Designing a minibinder for a Phaeodactylibacter protein

The target is a carboxypeptidase regulatory-like domain-containing protein from Phaeodactylibacter sp., and the sequence used may be just one domain of it.

Target sequence: MKKIILFLIVFLATWAATGQQASLSGTILRPDGTALVGITVKLLDAQGQLVGATGVGGGGSYQFANLPAGQEYTVVPELQGQPLLDVSTLDMVLGARHILGLQLLDSPLKVLAADANLSNSLTTFDLVLIRQLILGMAGEFPVDWRFVRTTTQFQNPENPWMGVTGDSPSVLLEGDVSGFNFFALKIGDLSW

The starting binder has 63 residues: VNYTAEELRQIGEEMNSLFRRFAFDPGSTAPDAFLDAMRPDESFAEFEARFLAELREILERYE

In silico complex, binder last:
């Protein structure tokens, strides 16, 4: 009787200990490897409900610990403010040269950063918006920062909205996941 | 591309003048003002091509 009860207690504790929890971690860095201050990393469940939020450490690291495993999560980095950080006349000129075919931007990430109105194209209207913000006129970017999975493969570097793989911010968390990394792109910064 | 600070300032002023002449100010009190800057019977594609041609001329002066 006592030995049978002890086996049941140990068995139940073993079942509770195998209740699946996992961690999800990575880095968020600019393409040149620099870290940013003030990023909030939100975590959504498969229904789009906010189930966690964390900051980013001084080396660009973030972590969610003790998450229920066997579920899909979506990582949503956010950073707002300073819409003109690293955005100047030079960036407008670089964007204009690309549009004109005088000199293409040398990275699909720069083409994504130049898409100031998030239209999935790089056009005259992106230059208009960037100019207005530099001059202190009315207007704002839809977001100040864009976050792109570092695993993203661009089949069309000059059209980075097409033929893209490895870009999903979502993961099925069956065990610990590390290296779930993002590039942080300042919208309008093309001179990096 | 290697621009001096003075060249960037001059390019910025010329681009600002160009944008104003084409009424590319969506935050203005006349949000469709570019329609009044278009020529009669000009398509938007033709209007944009005129803008881009002038923009090219500005940038090529500083190459």
């Amino acid at each position: 009787m006592k030995k049978i009860i002890l086996f049941l207690i140990v068995f139940l504790a073993t079942w509770a200990a195998t209740g699946q929890q996992a961690s999800l971690s990575g880095t968020i860095l600019r393409p040149d490897g620099t870290a940013l201050v003030g990023i909030t990393v939100k975590l959504l469940d498969a229904q789009g409900q906010l189930v966690g939020a964390t900051g980013v450490g001084g080396g660009g690291s973030y972590q969610f610990a003790n998450l229920p495993a066997g579920q899909e999560y979506t990582v949503v980095p956010e950073l707002q403010g300073q819409p003109l950080l690293d955005v100047s006349t030079l960036d407008m000129v670089l964007g204009a040269r690309h549009i004109l075919g005088l000199q293409l931007l040398d990275s699909p990430l720069k083409v994504l950063a130049a898409d100031a109105n998030l239209s999935n194209s790089l056009t005259t209207f992106d230059l208009v918006l960037i100019r207005q913000l530099i001059l202190g006129m009315a207007g704002e970017f839809p977001v100040d920062w864009r976050f792109v999975r570092t695993t993203t493969q661009f089949q069309n570097p000059e059209n980075p909205w097409m033929g893209v793989t490895g870009d999903s911010p979502s993961v099925l968390l069956e065990g610990d996941v590390s290296g779930f990394n993002f590039f942080a792109l300042k919208i309008g910064d093309l001179s990096w | 591309v290697n621009y001096t600070a003075e060249e960037l300032r001059q390019i910025g002023e010329e681009m600002n003048s160009l944008f104003r002449r084409f009424a590319f100010d969506p935050g203005s009190t006349a949000p469709d003002a570019f329609l009044d800057a278009m020529r009669p019977d000009e398509s938007f594609a033709e209007f944009e091509a005129r803008f881009l041609a002038e923009l090219r001329e500005i940038l090529e002066r500083y190459e």

The site is mostly helical, covering target residues T89 to L100 and T124 to Q132, with L102, Q103 and M137 in nearby loops. It mixes hydrophobic and polar side chains, including two arginines, R97 and R131. All structures and binding effects described here are computed predictions, not experimental findings. Each trial makes substitutions in the working design, the best binder so far, and is compared with it.

What does L8F, in the binder's first helix, do in trial 1?

Result: Predicted affinity decreases sharply. L8 rests against target L90, whereas the phenylalanine variant cannot be placed on the target with confidence. Both residues are hydrophobic, so the larger, rigid ring may simply fit poorly.

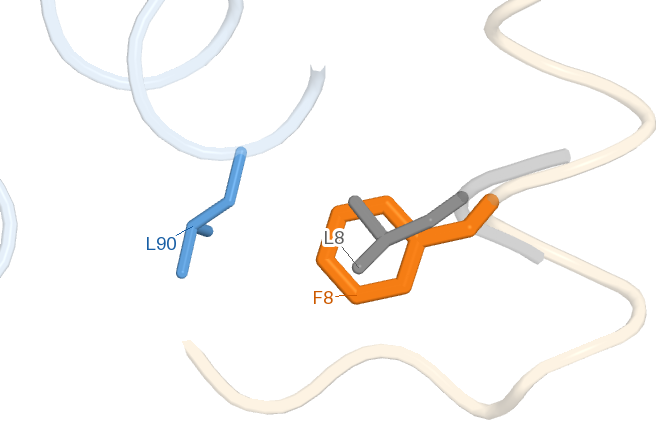
L8F beside target L90, with the old side chain in gray, the new one in orange and target residues in blue. The close-ups each come from a single predicted structure, whose polar contacts are dashed; some don't hold up in repeat predictions, and the text doesn't count them.

How does trial 2 fare with M15Q, farther along that helix?

Result: The binder is much less likely to bind, by the model. M15 lies against target M92, and with glutamine there is no reliable pose. A polar amide is probably a poor partner for that greasy methionine.

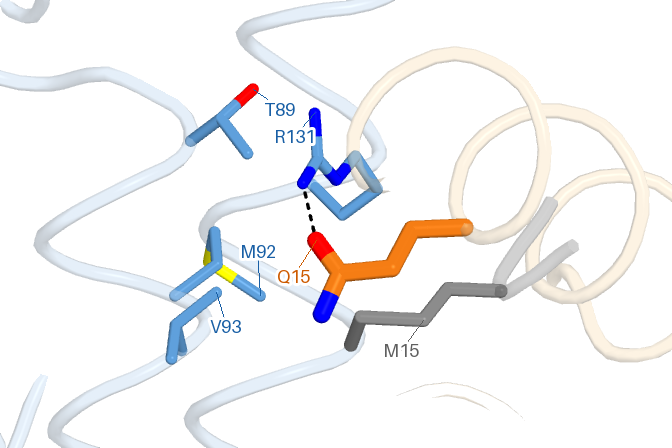
M15Q with target T89, M92, V93 and R131.

What happens in trial 3 with F24I, in a binder loop?

Result: The substitution is predicted to be tolerated, but is not kept. F24 touches target T124 and V128. Isoleucine retains only V128, but its backbone hydrogen-bonds to target R131, and binder L52 now meets T124. These gains may offset the missing ring.

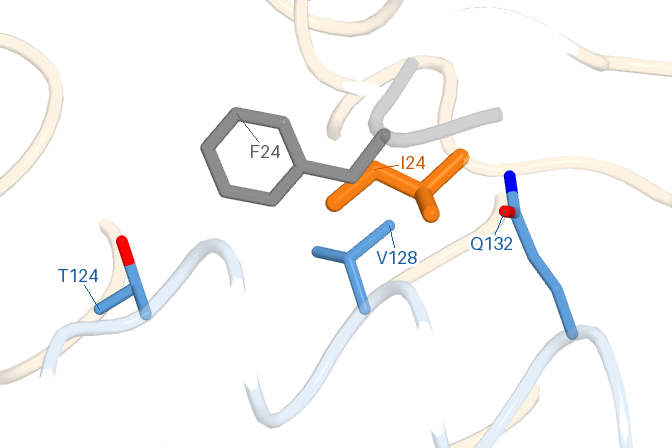
F24I with target T124, V128 and Q132.

Does P26M, in the same loop, make a difference in trial 4?

Result: Predicted affinity stays about level, and proline remains. P26 sits against target Q132, while methionine only grazes Q132 and M137. Elsewhere, binder Y3 loses touch with target L90. The proline contact seems dispensable.

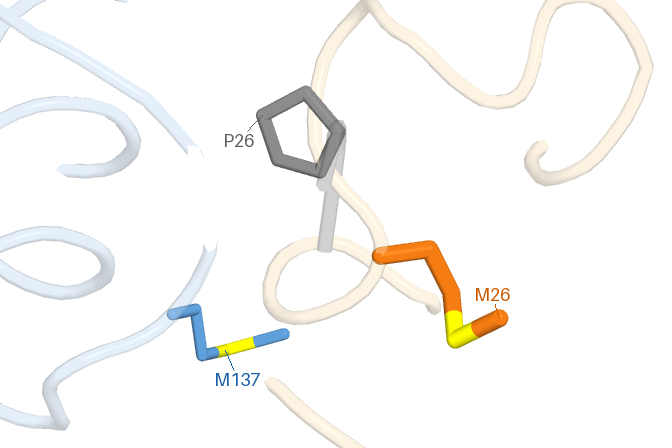
P26M near target M137, with the old binder superimposed on the new pose.

What comes of Y3F+E63Q, at opposite ends of the binder, in trial 5?

Result: The pair is predicted to bind about as well as the working design and is not adopted. F3 keeps the tyrosine's contacts with target L90 and V93 but has no hydroxyl to hydrogen-bond to R97. Neutral Q63 gives up the salt bridge to R97, and binder V1 leaves that arginine too. The contacts do not explain why these losses cost so little.

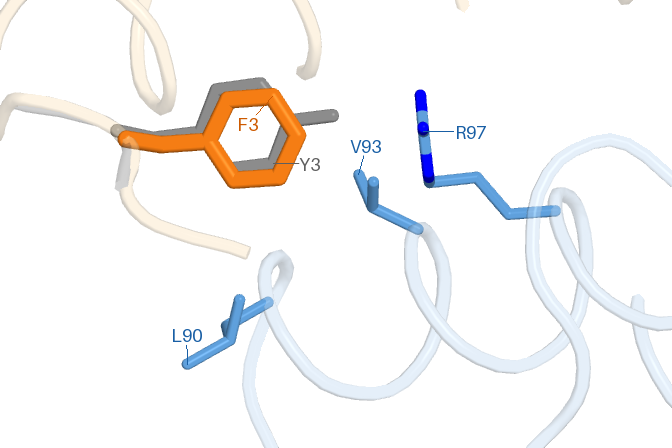
Y3F with target L90, V93 and R97.

How does V1H+N16L, at the N-terminus and in the first helix, turn out in trial 6?

Result: This variant is predicted to bind worse, and its pose is uncertain. Before the change, V1 touches target R97, while N16 hydrogen-bonds to R131 and touches L135. Leucine's side chain cannot make that bond, but either substitution could be responsible.

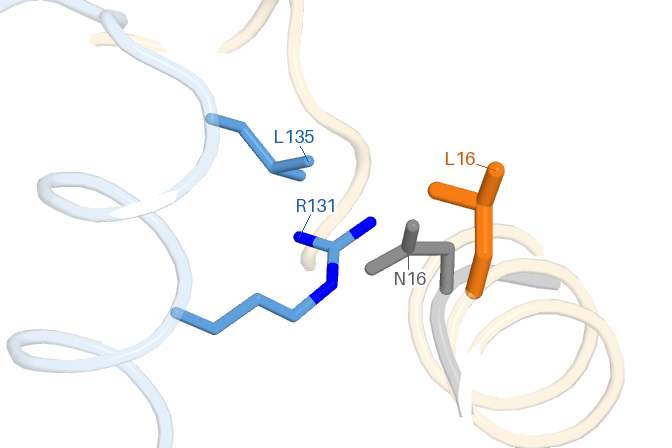
N16L with target R131 and L135.

What is the effect of E63D, at the C-terminus, in trial 7?

Result: Predicted affinity increases, and D63 enters the working design. Aspartate keeps the salt bridge to target R97 with a side chain one carbon shorter. Binder V1 gains a backbone hydrogen bond to target Q103, and binder E60 meets L102. The shorter link may help both ends of the binder settle against the target.

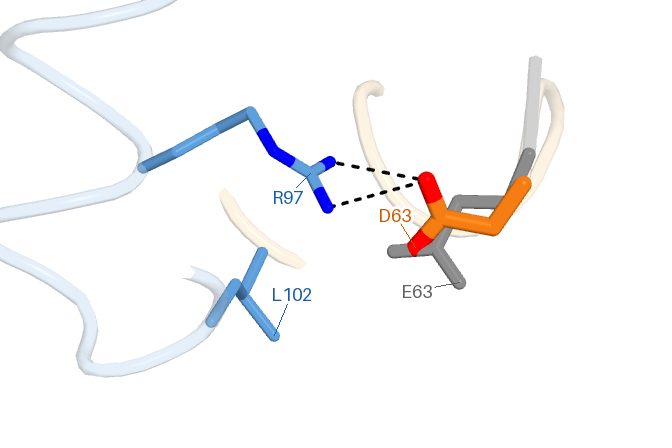
E63D with target R97 and L102.

Where does V1Y+F24L, at the N-terminus and in the loop, lead in trial 8?

Result: The model rates this binder less likely to bind. Y1 still touches target R97, but the backbone bond to Q103 is gone. L24 keeps V128, loses T124 and makes a backbone bond to R131. Nearby, binder P26 gains contact with target R131, L135 and M137, while binder D25 loses M137. The decline cannot be assigned to either substitution alone.

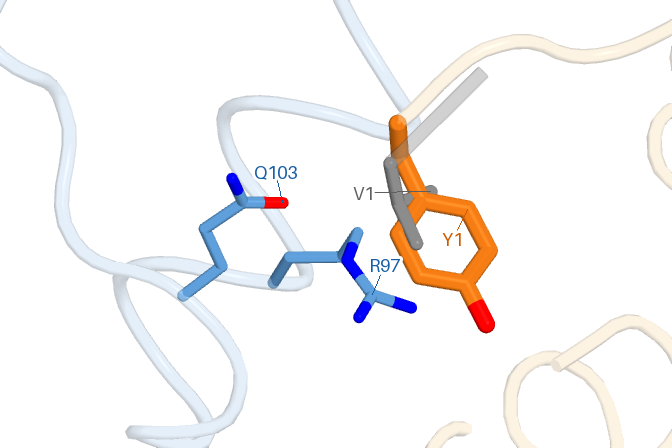
V1Y with target R97 and Q103.

What about F24L+L55Y, in the loop and third helix, in trial 9?

Result: The combination is predicted to be severely damaging, with no dependable pose. In the working design, F24 covers target T124 and V128, and L55 nestles against A96 and L100. A bulky tyrosine with a polar tip might crowd that hydrophobic patch, though the trial does not separate the two changes.

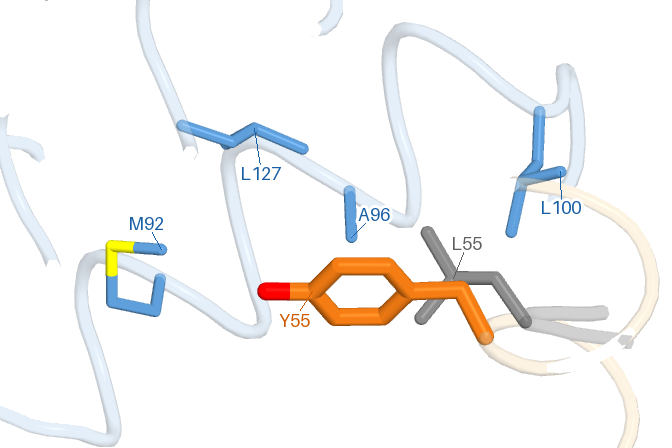
L55Y with target M92, A96, L100 and L127.

How does R20N+F24L, in the first helix and the loop after it, perform in trial 10?

Result: The binder is predicted to bind better, and both substitutions are carried forward. R20 holds a positive charge near target R131, whereas neutral N20 hydrogen-bonds to it. L24 only brushes V128 and R131, in place of the ring's contacts with T124 and V128, and binder P26 picks up Q132. Trading repulsion for a hydrogen bond is a plausible benefit, but neither substitution is tested alone.

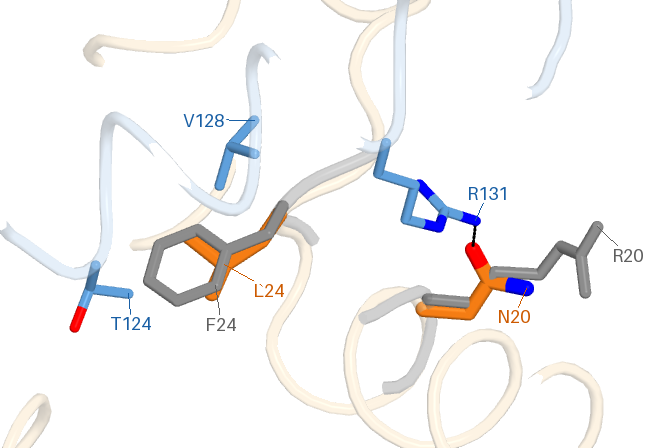
R20N+F24L with target T124, V128 and R131.

What does M15N, in the first helix, do in trial 11?

Result: There is a large decrease in predicted affinity. Asparagine still touches target M92, as methionine does, although binder L59 loses contact with R97. Together with M15Q, this suggests that position 15 needs hydrophobic character and that contact alone is not enough.

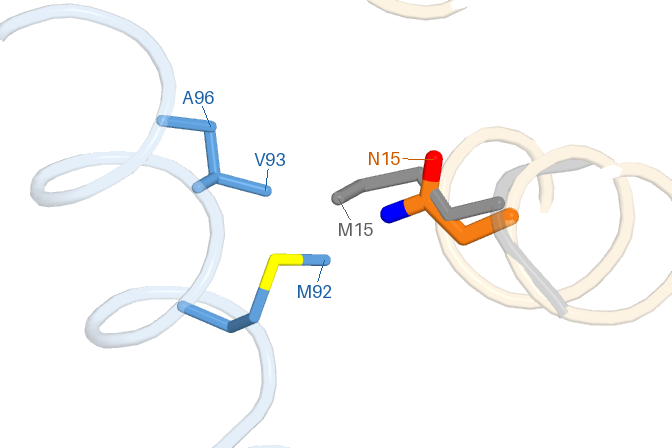
M15N with target M92, V93 and A96.

How does Y3F, near the N-terminus, fare by itself in trial 12?

Result: It is predicted to be highly damaging. The ring stays on target L90 and V93, but the hydrogen bond to R97 disappears, and binder V1 loses both R97 and Q103. The hydroxyl may secure the N-terminus in this design. Since Y3F is tolerated alongside E63Q in trial 5, its cost appears to depend on the rest of the binder.

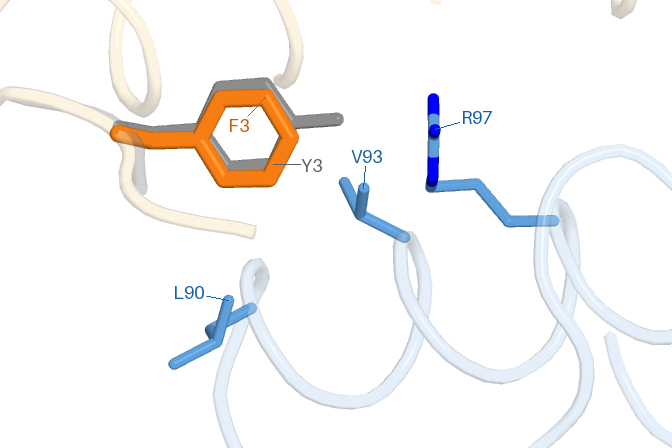
Y3F with target L90, V93 and R97.

What follows from F19Y, in the first helix, in trial 13?

Result: By the model, binding becomes far less likely. F19 lies against target L127, V128 and R131, and tyrosine keeps only the last two. The added hydroxyl may be too bulky or too polar to sit beside L127.

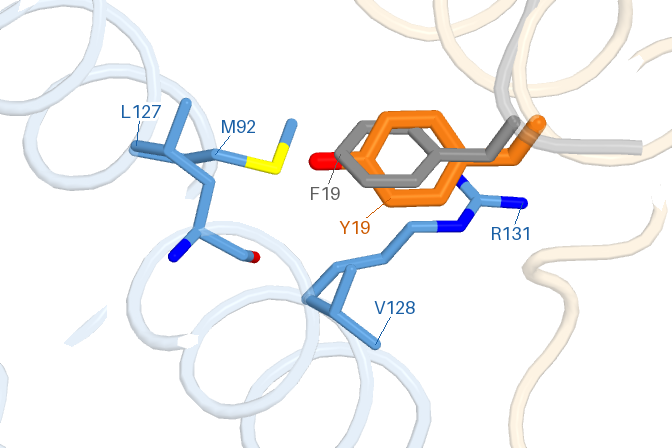
F19Y with target M92, L127, V128 and R131.

And what follows from F19L, at the same position, in trial 14?

Result: The variant is predicted to bind much worse. Leucine retains target R131 but loses L127 and V128. It is hydrophobic yet smaller, so the two trials together suggest that this spot needs both the reach and the nonpolar ring of phenylalanine.

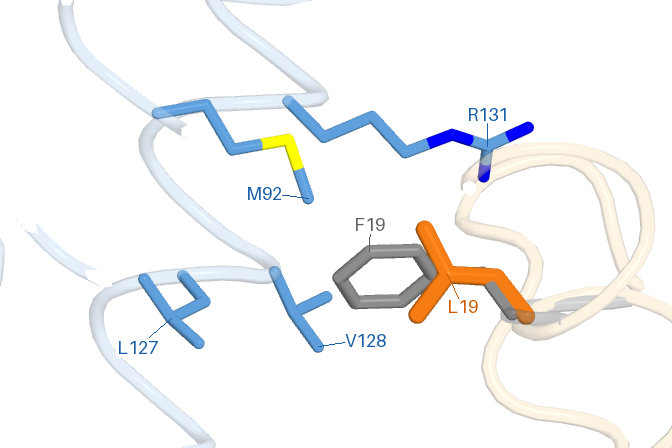
F19L with target M92, L127, V128 and R131.

What does L24Y, back in the loop, bring in trial 15?

Result: The substitution is predicted to be advantageous and joins the working design. Where leucine only skims target V128 and R131, tyrosine lies against T124 and V128, hydrogen-bonds to T124 and bonds through its backbone to R131. Binder L52 also reaches T124. A ring with a hydroxyl seems well matched to threonine, which offers both a methyl group and a hydroxyl.

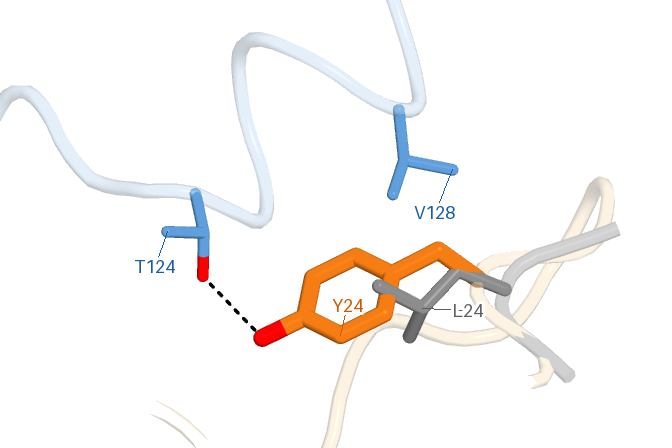
L24Y with target T124 and V128.

Does E7T+L18A, both in the first helix, matter in trial 16?

Result: Predicted affinity is essentially unchanged, and the pair is not retained. Neither position has lasting contact with the target before or after, which may explain the tolerance. Binder L52 gains target I99, while binder L55 loses A96 and L100.

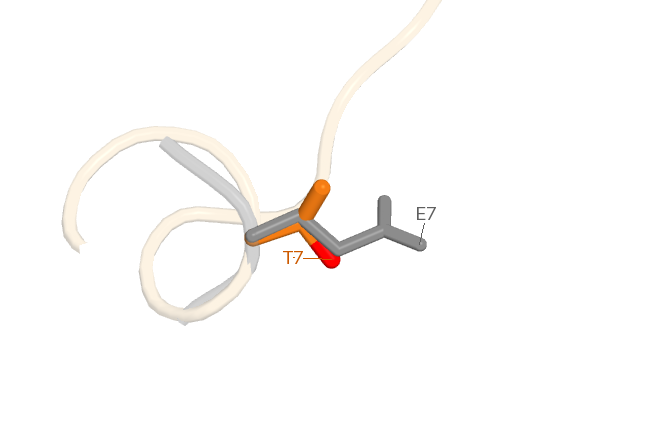
E7T, with no target residue close enough to be drawn.

What happens with F47K, in the third helix, in trial 17?

Result: Predicted affinity decreases. Neither residue makes steady contact with the target, yet binder Y24 loses its packing and hydrogen bond with target T124, plus its backbone bond to R131. F47 may support the binder's own structure and position that loop in a way a charged lysine cannot.

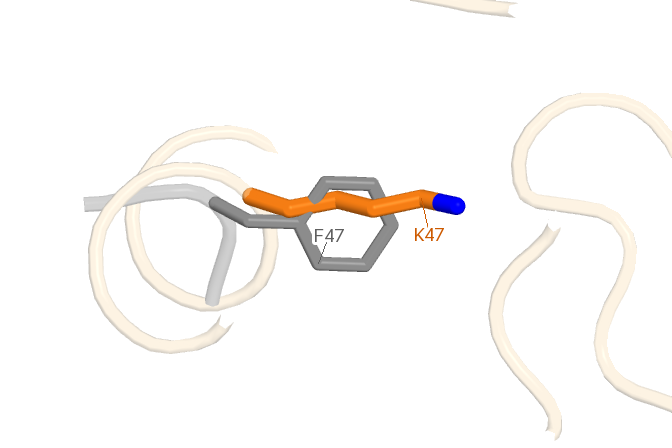
F47K, with no target residue near enough to be shown.

The best design overall is the one from trial 15, which differs from the start by R20N+F24Y+E63D. It is predicted to bind far better than the starting binder, and its interface is modelled with confidence.

Final sequence: VNYTAEELRQIGEEMNSLFNRFAYDPGSTAPDAFLDAMRPDESFAEFEARFLAELREILERYD

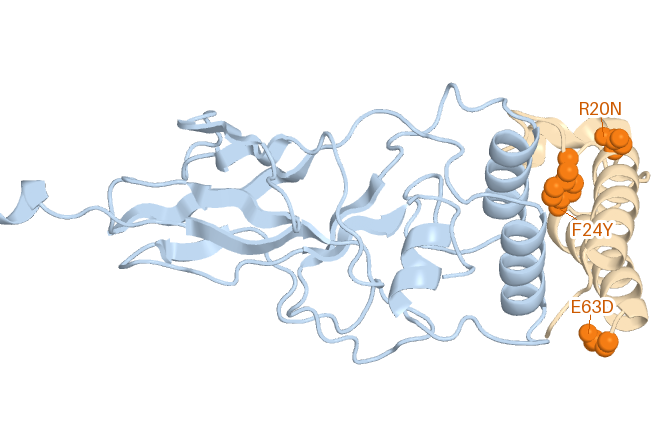
The whole final complex, with the target in pale blue, the binder in pale orange and side chains that differ from the start as orange spheres.

For this target, the predictions favor closely fitted hydrophobic side chains along the binder's first helix: L8 on target L90, M15 on M92, and F19 against M92, L127, V128 and R131. In the final model, binder L52, L55 and L59 cover the patch around target A96, L100 and L102, and binder F34 and F44 meet F125, although none of these is tested individually.

Around those contacts, the predictions favor hydrogen-bonding or acidic partners for the target's polar groups. Binder Y3 and the short acid D63 engage target R97, the neutral amides N16 and N20 engage R131, and Y24 gives T124 both a ring and a hydrogen bond.

The model disfavors an aromatic ring at binder position 8, polar amides at 15, tyrosine or leucine at 19, and removal of the Y3 hydroxyl once D63 and its companion substitutions are in place. Tyrosine at 55 and a positive charge facing target R131 also look best avoided, though that evidence comes from paired substitutions. Even away from direct contact, the predictions favor keeping binder F47 over a lysine, probably because it supports the residues that do touch the target.